The target was an anti-sigma regulatory factor, a Ser/Thr protein kinase from Hyphomicrobium. The site on it was made largely of loops, bordered by parts of helices and strands, and mixed charged side chains with aromatic and small ones. The binder was an antibody Fv, numbered here sequentially along each chain rather than by an antibody scheme. All structures and effects on binding came from computed predictions of the interface, and none was measured.

Target sequence: MKFAGQISLQPTPSDVTRLNAWLDRTFVESRIEKSLAADLKLCLNEIVANLISYGLKDRAGPFISIDINLQPGCAKATVRDNGAYFDIREWPLPKDRDLMSGEPGGFGVALIRERASRIDYAREGEFNRLDIACEG

Starting design: VH: EVQLVESGGGLVQPGGSLRLSCAASGFTIKNYGIHWVRQAPGKGLEWVARILPYYGETRYADSVKGRFTISADTSKNTAYLQMNSLRAEDTAVYYCSRPPLPPNPKGGVWGQGTLVTVSS VL: DIQMTQSPSSLSASVGDRVTITCRASQDIYDAYAWYQQKPGKAPKLLIYSSGTLQSGVPSRFSGSRSGTDFTLTISSLQPEDFATYYCQQIYSEPFTFGQGTKVEIK

Here is the predicted structure of the unmutated complex.
């Protein structure tokens, strides 16, 4: 079954809760493979956590838009935000990562890079666009 | 010890070409963004280009687009800057760098630079 | 492109003085900035990045702050080894532009 959906968020803890509830309902409705659902959910939570702690910190008028496209064997998301440059592909791969880094969100970025089979990033005007896919 | 070492600078005529190298030690370049920044004599710093070696993705400043190509050979732990159609205004010390771009907390690494002089 | 306008272009100060260097961005860049120190004949050295985070090994007399689009590097008590040129950089959006530099000379 194919599914497409969209949610808009503020970078707040209450909206992280709302995102996760929406994701859980979306994954049930789509009947996507549980492992792909778990991977995409993990990636999206780490992406939003990074936006709260770095990209949109103290931002006036912040927004986050998440588009989901789910089909058998493939779970995709596009995340758009109006924050500063933040290309998660700048971060080292998990097996080569220095555990002594200690930076907030850095550990989560390594997980995103490990779990997503494809990552694309671009700036579109004043917005970041991050495309991720988890594939079985 | 984390190091970046540039080489390949020299004197070249306008319209000529040079290839700069940025050899890394103490870390694996495949896992980091590698940037080139230049400094014309007596002038400030100008960002030139970057590569994400794992993804093969590149970005360039408008002043060098179409003339410069950044690349990496991860088996040699080395990044390169191929400079074509060189102009007098490209005269500078060229640094390679692993900068503090979010989310990378391992920024602040610079090589010592290599001088490129474009002169008749 | 985001312009970073740095001031003053140069200054003279004595050991022990408090030194302040200002950088103004042409648009909001929030906390996406860095400060570098460069001594003659040497590569730049990162001092401060992002929300005023001090790079490992940088003395605590260096600090960074932001008020709107104005960014300030402060040296609380100037030391002889602080003679250098200082650059700001925005890391908000490509191209990652630098300020023109501030040369700090010791009287």
């Amino acid at each position: 079954m194919k599914f497409a959906g969209q949610i808009s968020l503020q970078p707040t803890p209450s909206d992280v809760t709302r995102l996760n509830a929406w994701l859980d309902r979306t994954f049930v409705e789509s009947r996507i493979e549980k492992s792909l659902a778990a991977d995409l959910k993990l990636c999206l939570n780490e992406i939003v956590a990074n936006l709260i702690s770095y990209g949109l910190k103290d931002r006036a008028g912040p927004f986050i838009s998440i588009d989901i496209n789910l089909q058998p064997g493939c779970a995709k998301a596009t995340v758009r935000d109006n924050g500063a440059y933040f290309d998660i592909r700048e971060w080292p791969l998990p097996k080569d990562r220095d555990l002594m880094s200690g930076e907030p969100g850095g550990f989560g970025v390594a997980l995103i890079r490990e779990r997503a089979s494809r990552i694309d990033y671009a700036r579109e005007g004043e917005f970041n666009r991050l495309d991720i896919a988890c594939e079985g | 010890e984390v190091q970046l070492v540039e080489s390949g600078g020299g004197l070249v005529q306008p319209g000529g070409s040079l290839r700069l190298s940025c050899a890394a030690s103490g870390f694996t370049i495949k896992n980091y963004g590698i940037h080139w920044v230049r400094q014309a004599p007596g002038k400030g710093l100008e960002w030139v280009a970057r590569i994400l070696p794992y993804y093969g993705e590149t970005r360039y400043a408008d002043s060098v687009k179409g003339r410069f190509t950044i690349s990496a050979d991860t088996s040699k732990n080395t990044a390169y800057l191929q400079m074509n159609s060189l102009r007098a205004e490209d005269t500078a010390v060229y640094y390679c760098s692993r900068p503090p771009l979010p989310p990378n907390p391992k920024g602040g690494v610079w090589g010592q630079g290599t001088l490129v002089t474009v002169s008749s | 492109d985001i312009q970073m306008t740095q001031s003053p272009s140069s200054l003279s100060a004595s050991v022990g003085d408090r030194v302040t260097i200002t950088c103004r961005a042409s648009q909001d860049i929030y906390d996406a900035y860095a400060w570098y120190q460069q001594k003659p004949g040497k590569a730049p050295k990162l001092l401060i990045y992002s929300s005023g985070t001090l790079q490992s090994g940088v003395p605590s007399r260096f600090s960074g702050s932001r008020s709107g689009t104005d960014f300030t590097l402060t040296i609380s008590s100037l030391q002889p080894e602080d003679f250098a040129t200082y650059y700001c950089q925005q890391i908000y959006s490509e191209p990652f532009t630098f300020g023109q530099g501030t040369k700090v000379e010791i009287k």

The center of the site ran from target Gly83 to Asp96. The heavy chain covered the portion around target Arg89, Glu90, Trp91 and Pro92, while the light chain met target Gly83, Ala84 and Tyr85 and reached Arg59 and Arg123. Each trial was compared with its parent, the best design up to that point.

Trial 1 put tyrosine in place of light-chain Ala32, a CDR-L1 residue that only grazed target Ala84. The variant ranked far worse than the parent. It could not be placed reliably on the target, so no new contacts could be read, though a large ring may have been hard to accommodate where a methyl group had sat.

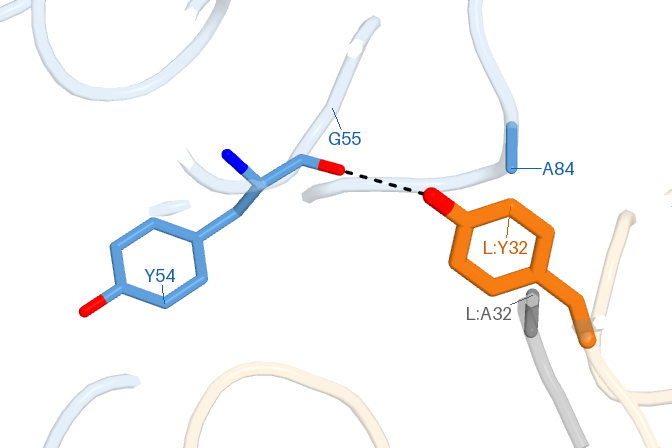
Tyrosine (orange) in place of light-chain Ala32 (gray) is shown with target Tyr54, Gly55 and Ala84 (blue). Throughout, dashed lines are the polar contacts of just the one model drawn; the text follows the consensus of the predictions, so the two can differ.

Trial 2 introduced aspartate in place of heavy-chain Asn31 in CDR-H1 and glutamate in place of heavy-chain Tyr54 in CDR-H2. The asparagine had rested against target Pro92 and hydrogen-bonded to Asp96, and the tyrosine had lain on target Leu93. Together the changes were predicted to weaken binding greatly, and no dependable pose emerged. An acid beside target Asp96 could have been repelled, and glutamate is a poor partner for leucine, but neither change was tested alone.

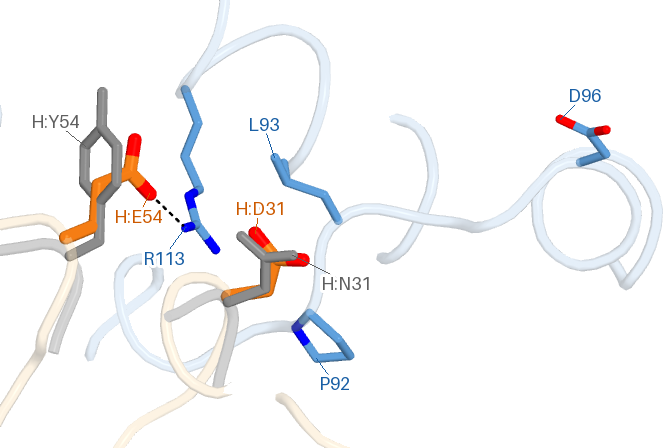
Aspartate in place of heavy-chain Asn31 and glutamate in place of heavy-chain Tyr54 appear with target Pro92, Leu93, Asp96 and Arg113.

Trial 3 combined methionine in place of heavy-chain Asn104 and lysine in place of heavy-chain Gly108, both in CDR-H3, with phenylalanine in place of light-chain Tyr92 in CDR-L3. The asparagine had brushed target Glu90, Trp91 and Pro92, and the glycine had made no lasting contact. The tyrosine had hydrogen-bonded to target Arg59, covered Gly83 and Ala84, and paired its backbone with that of Tyr85. This was a much poorer predicted binder, with an uncertain pose. Losing the hydroxyl may have mattered, although either heavy-chain change could also have disturbed CDR-H3.

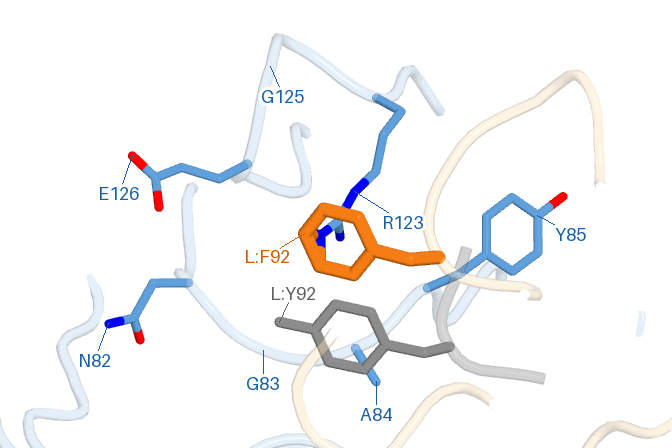
Phenylalanine in place of light-chain Tyr92 is drawn with target Asn82 through Tyr85, Arg123, Gly125 and Glu126.

Trial 4 placed isoleucine at light-chain Tyr92 alone, replacing the ring that lay over target Gly83 and Ala84. The result was far inferior by the score, and its placement was unresolved. A short, beta-branched side chain plausibly could not reproduce the flat packing, and it may have strained the backbone pairing too.

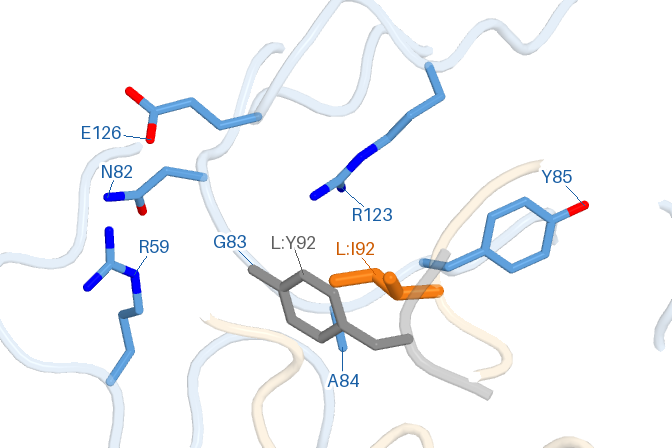
Isoleucine in place of light-chain Tyr92 is shown with target Arg59, Asn82 through Tyr85, Arg123 and Glu126.

Trial 5 used alanine in place of light-chain Ser51, a CDR-L2 residue with no persistent target contact. It ranked about level with the parent, which was retained. The alanine likewise stayed clear of the target, which probably explained the indifference. Elsewhere, heavy-chain Lys106 gained contact with target Glu103, and heavy-chain Arg50 lost its salt bridge to target Asp87.

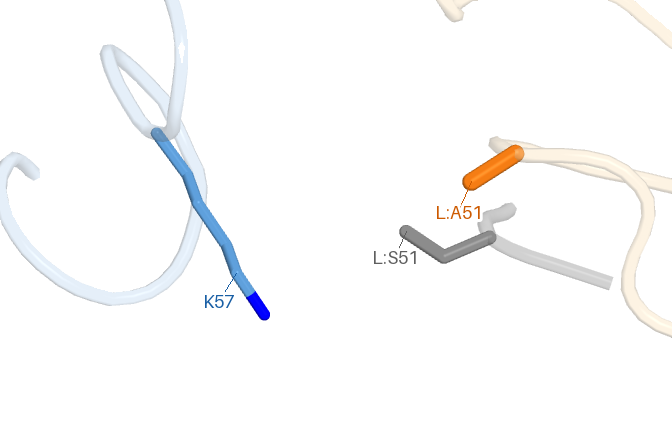
Alanine in place of light-chain Ser51 appears with target Lys57.

Trial 6 brought tryptophan in place of heavy-chain Glu57 in CDR-H2 and leucine in place of light-chain Glu94 in CDR-L3. The first glutamate had formed a salt bridge with target Arg89 while sitting near the like-charged Asp87, and the second had lightly touched target Tyr85. The pair was expected to hurt binding badly. No trustworthy complex was obtained, but trading the arginine's charge partner for a bulky ring was a reasonable suspect.

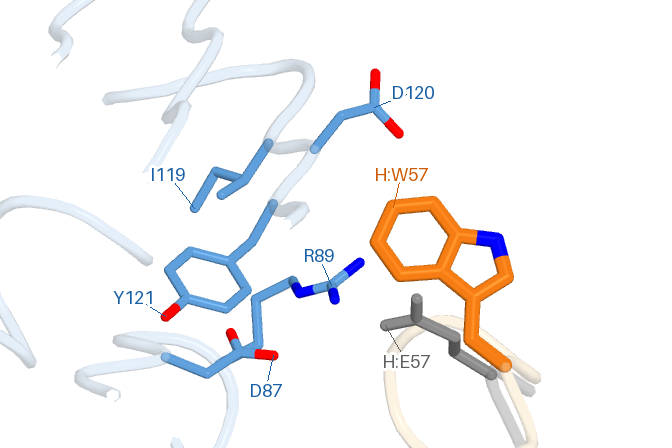
Tryptophan in place of heavy-chain Glu57 is overlaid on the parent's pose, with target Asp87, Arg89 and Ile119 through Tyr121.

Trial 7 had glutamate in place of heavy-chain Tyr55, phenylalanine in place of light-chain Tyr30, and serine in place of light-chain Tyr49. The first tyrosine, in CDR-H2, had leaned on target Arg89 and Arg113, hydrogen-bonding to the latter. The second, in CDR-L1, had contacted and hydrogen-bonded to target Arg59, and the third, in the framework, had skimmed target Glu103. The variant ranked much worse and lacked a settled pose. Glutamate might seem a natural partner for two arginines, but perhaps the ring's packing mattered more than charge. With three changes, the cause stayed open.

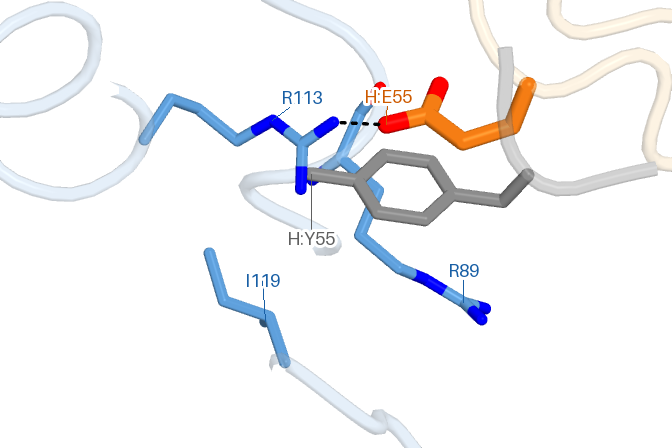
Glutamate in place of heavy-chain Tyr55 is drawn with target Arg89, Arg113 and Ile119.

Trial 8 put alanine in place of heavy-chain Gly33 in CDR-H1 and isoleucine in place of light-chain Tyr30. The glycine had scarcely reached target Glu90, whereas the tyrosine had held target Arg59 by packing and a hydrogen bond. This design ranked better and became the parent. The alanine now pressed against target Glu90, and the isoleucine gave up the hydrogen bond but spread across target Arg59, Gly83 and Ala84. Light-chain Asp28 gained a salt bridge to target Arg59, and light-chain Ser51 a hydrogen bond to target Asp58. Closer packing may have outweighed the losses elsewhere, which included the contact of heavy-chain Leu101 with target Glu90, though the credit could not be divided.

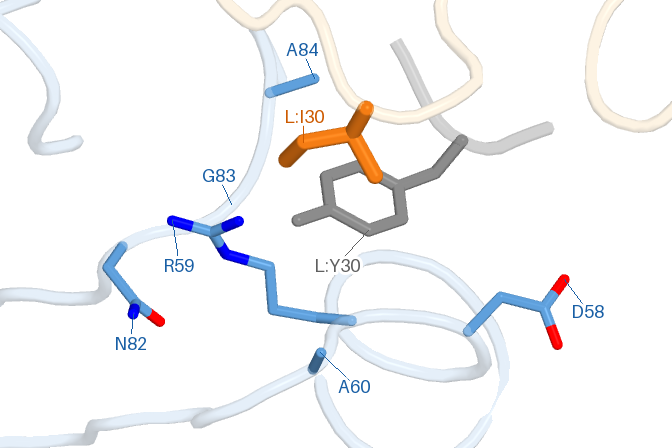
Isoleucine in place of light-chain Tyr30 is shown with target Asp58 through Ala60 and Asn82 through Ala84.

Trial 9 introduced aspartate in place of heavy-chain Glu57, tyrosine in place of heavy-chain Pro105, and asparagine in place of light-chain Ser93. The glutamate had paired with target Arg89, the CDR-H3 proline had rested on target Trp91 and Glu103, and the CDR-L3 serine had only grazed target Tyr85 and Arg123. The combination was superior by the score, and all three changes were carried forward. The aspartate kept the salt bridge and added packing against target Arg89, still near Asp87. The asparagine lay against target Arg123, hydrogen-bonding to it and to the Gly125 backbone, while light-chain Tyr92 gained a hydrogen bond to target Glu126. The new tyrosine made no stable contact, so the two polar residues seemed the likelier contributors, although neither was isolated.

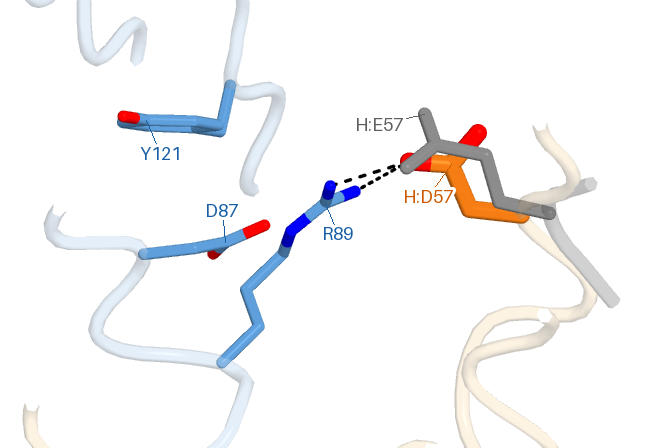
Aspartate in place of heavy-chain Glu57 appears with target Asp87, Arg89 and Tyr121.

Trial 10 tested tyrosine in place of light-chain Ala32 on this new parent, where the alanine still just reached target Ala84. Binding was predicted to weaken sharply. The ring contacted target Ala84 and hydrogen-bonded to the Gly55 backbone, but light-chain Ile30 lost its contact with target Gly83. The added bulk may have pushed the neighboring part of CDR-L1 away from the target.

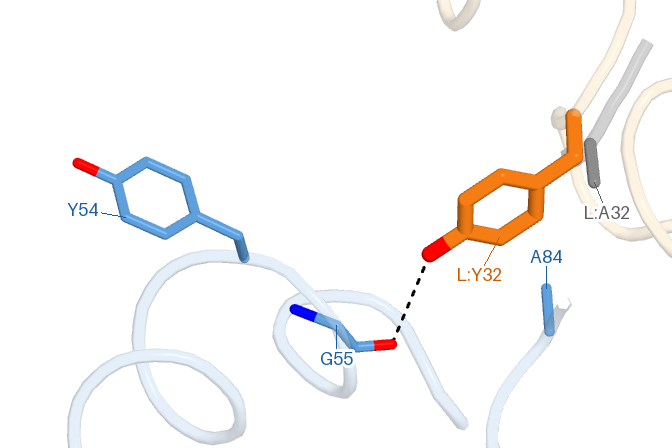
Tyrosine in place of light-chain Ala32 is drawn with target Tyr54, Gly55 and Ala84.

Trial 11 used aspartate in place of heavy-chain Leu101, a CDR-H3 residue by then in only marginal contact with target Tyr85 and Glu90. The change was expected to help, and this design became the parent. The aspartate sat against target Pro92. A smaller, polar residue may have let the loop settle more comfortably, but no new salt bridge or hydrogen bond explained the gain.

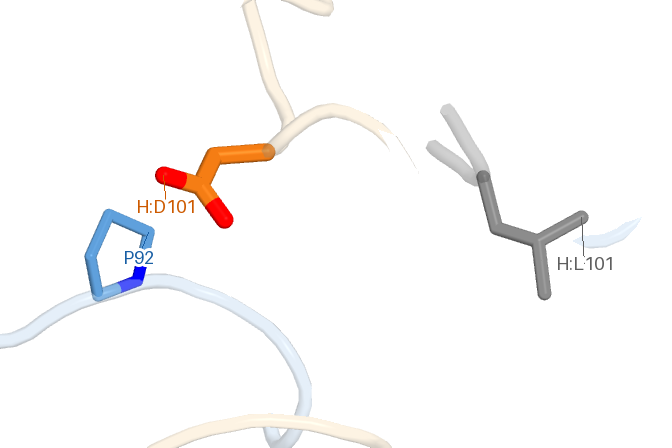
Aspartate in place of heavy-chain Leu101 is shown with target Pro92, the earlier binder being overlaid on the variant's pose.

Trial 12 paired tyrosine in place of light-chain Ala32 with arginine in place of light-chain Glu94. The alanine had brushed target Ala84, and the glutamate had lain against target Tyr85. This variant was a far poorer predicted binder. The tyrosine hydrogen-bonded to the backbone of target Tyr54 and Gly55, and the arginine to target Tyr85. However, light-chain Ile30 again left target Gly83, and hydrogen bonds were lost from heavy-chain Asn31 to target Arg113 and from light-chain Gln27 to target Glu126. New local bonds apparently could not compensate for a shifted interface.

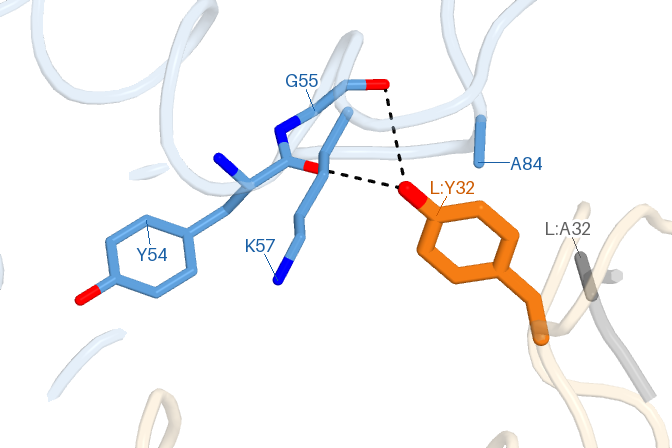
Tyrosine in place of light-chain Ala32 appears with target Tyr54, Gly55, Lys57 and Ala84.

Trial 13 had isoleucine in place of heavy-chain Arg50 in CDR-H2 and lysine in place of both light-chain Gln27 in CDR-L1 and light-chain Asn93. The arginine had sat near the like-charged target Arg89, the glutamine had hydrogen-bonded to target Glu126, and the asparagine had engaged target Arg123 and Gly125. The design ranked far worse, with no reliable pose. Any relief of repulsion may have been outweighed by removing two hydrogen-bonding amides and putting a positive charge beside target Arg123.

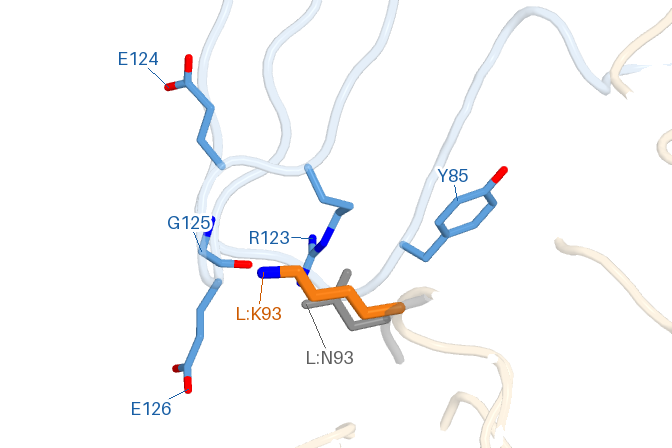
Lysine in place of light-chain Asn93 is overlaid on the parent's pose, with target Tyr85 and Arg123 through Glu126.

Trial 14 put tyrosine in place of light-chain Ile30 and arginine in place of light-chain Glu94. The isoleucine had covered target Arg59, Gly83 and Ala84, and the glutamate had touched target Tyr85. The variant was inferior by the score, so the parent stayed. The tyrosine recovered its hydrogen bond to target Arg59 but not the packing on Gly83 and Ala84. The arginine hydrogen-bonded to target Tyr85 and formed a salt bridge with Glu90, yet heavy-chain Asn31 again lost its bond to target Arg113. Either change could have been responsible.

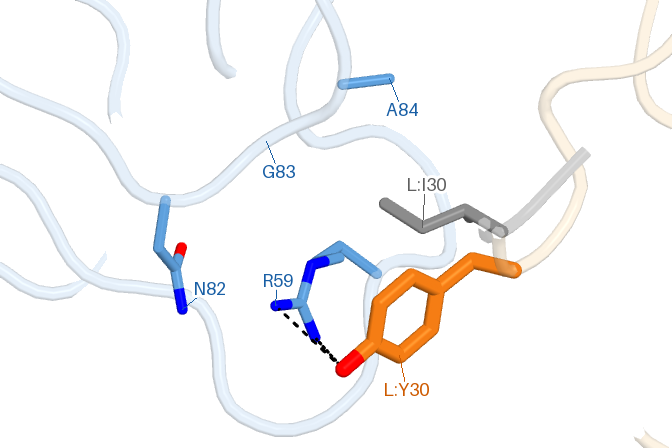
Tyrosine in place of light-chain Ile30 is drawn with target Arg59, Asn82, Gly83 and Ala84.

The best design overall came from trial 11. It carried heavy-chain Ala33, Asp57, Asp101 and Tyr105 with light-chain Ile30 and Asn93, ranked far better than the start, and had a confidently predicted interface.

Final design: VH: EVQLVESGGGLVQPGGSLRLSCAASGFTIKNYAIHWVRQAPGKGLEWVARILPYYGDTRYADSVKGRFTISADTSKNTAYLQMNSLRAEDTAVYYCSRPPDPPNYKGGVWGQGTLVTVSS VL: DIQMTQSPSSLSASVGDRVTITCRASQDIIDAYAWYQQKPGKAPKLLIYSSGTLQSGVPSRFSGSRSGTDFTLTISSLQPEDFATYYCQQIYNEPFTFGQGTKVEIK

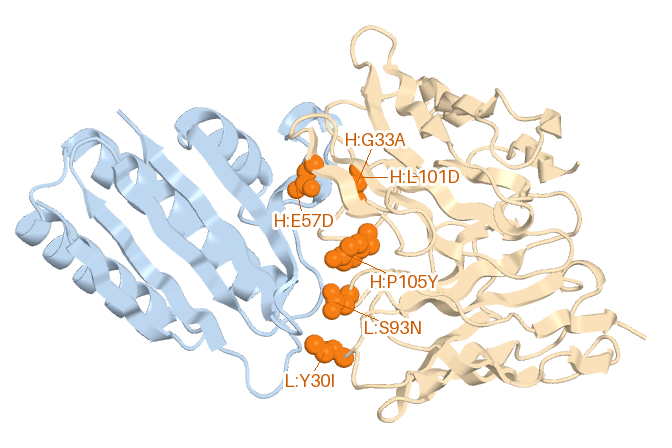
The whole final complex is shown with the target pale blue, the binder pale orange, and side chains that differ from the start as orange spheres.

For this target, the predictions favored a close light-chain fit over target Gly83 through Tyr85, using a compact hydrophobic residue at light-chain position 30, a small one at 32 and tyrosine at 92. A neutral hydrogen-bonding amide at light-chain position 93 suited target Arg123 and Gly125. On the heavy chain, they favored alanine at 33 against target Glu90, tyrosines at 54 and 55 toward target Arg113 and Arg89, a short acid at 57 for target Arg89, and aspartate at 101 beside target Pro92. Of these preferences, only those at light-chain 32 and 92 and heavy-chain 101 rested on single changes.

The predictions argued most directly against tyrosine at light-chain 32 and isoleucine at light-chain 92. Less certainly, they disfavored acids replacing the CDR-H2 tyrosines and positive charges at light-chain 93 or 94. Extra hydrogen bonds did not improve a design when they came at the cost of packing on the target's Gly83 loop.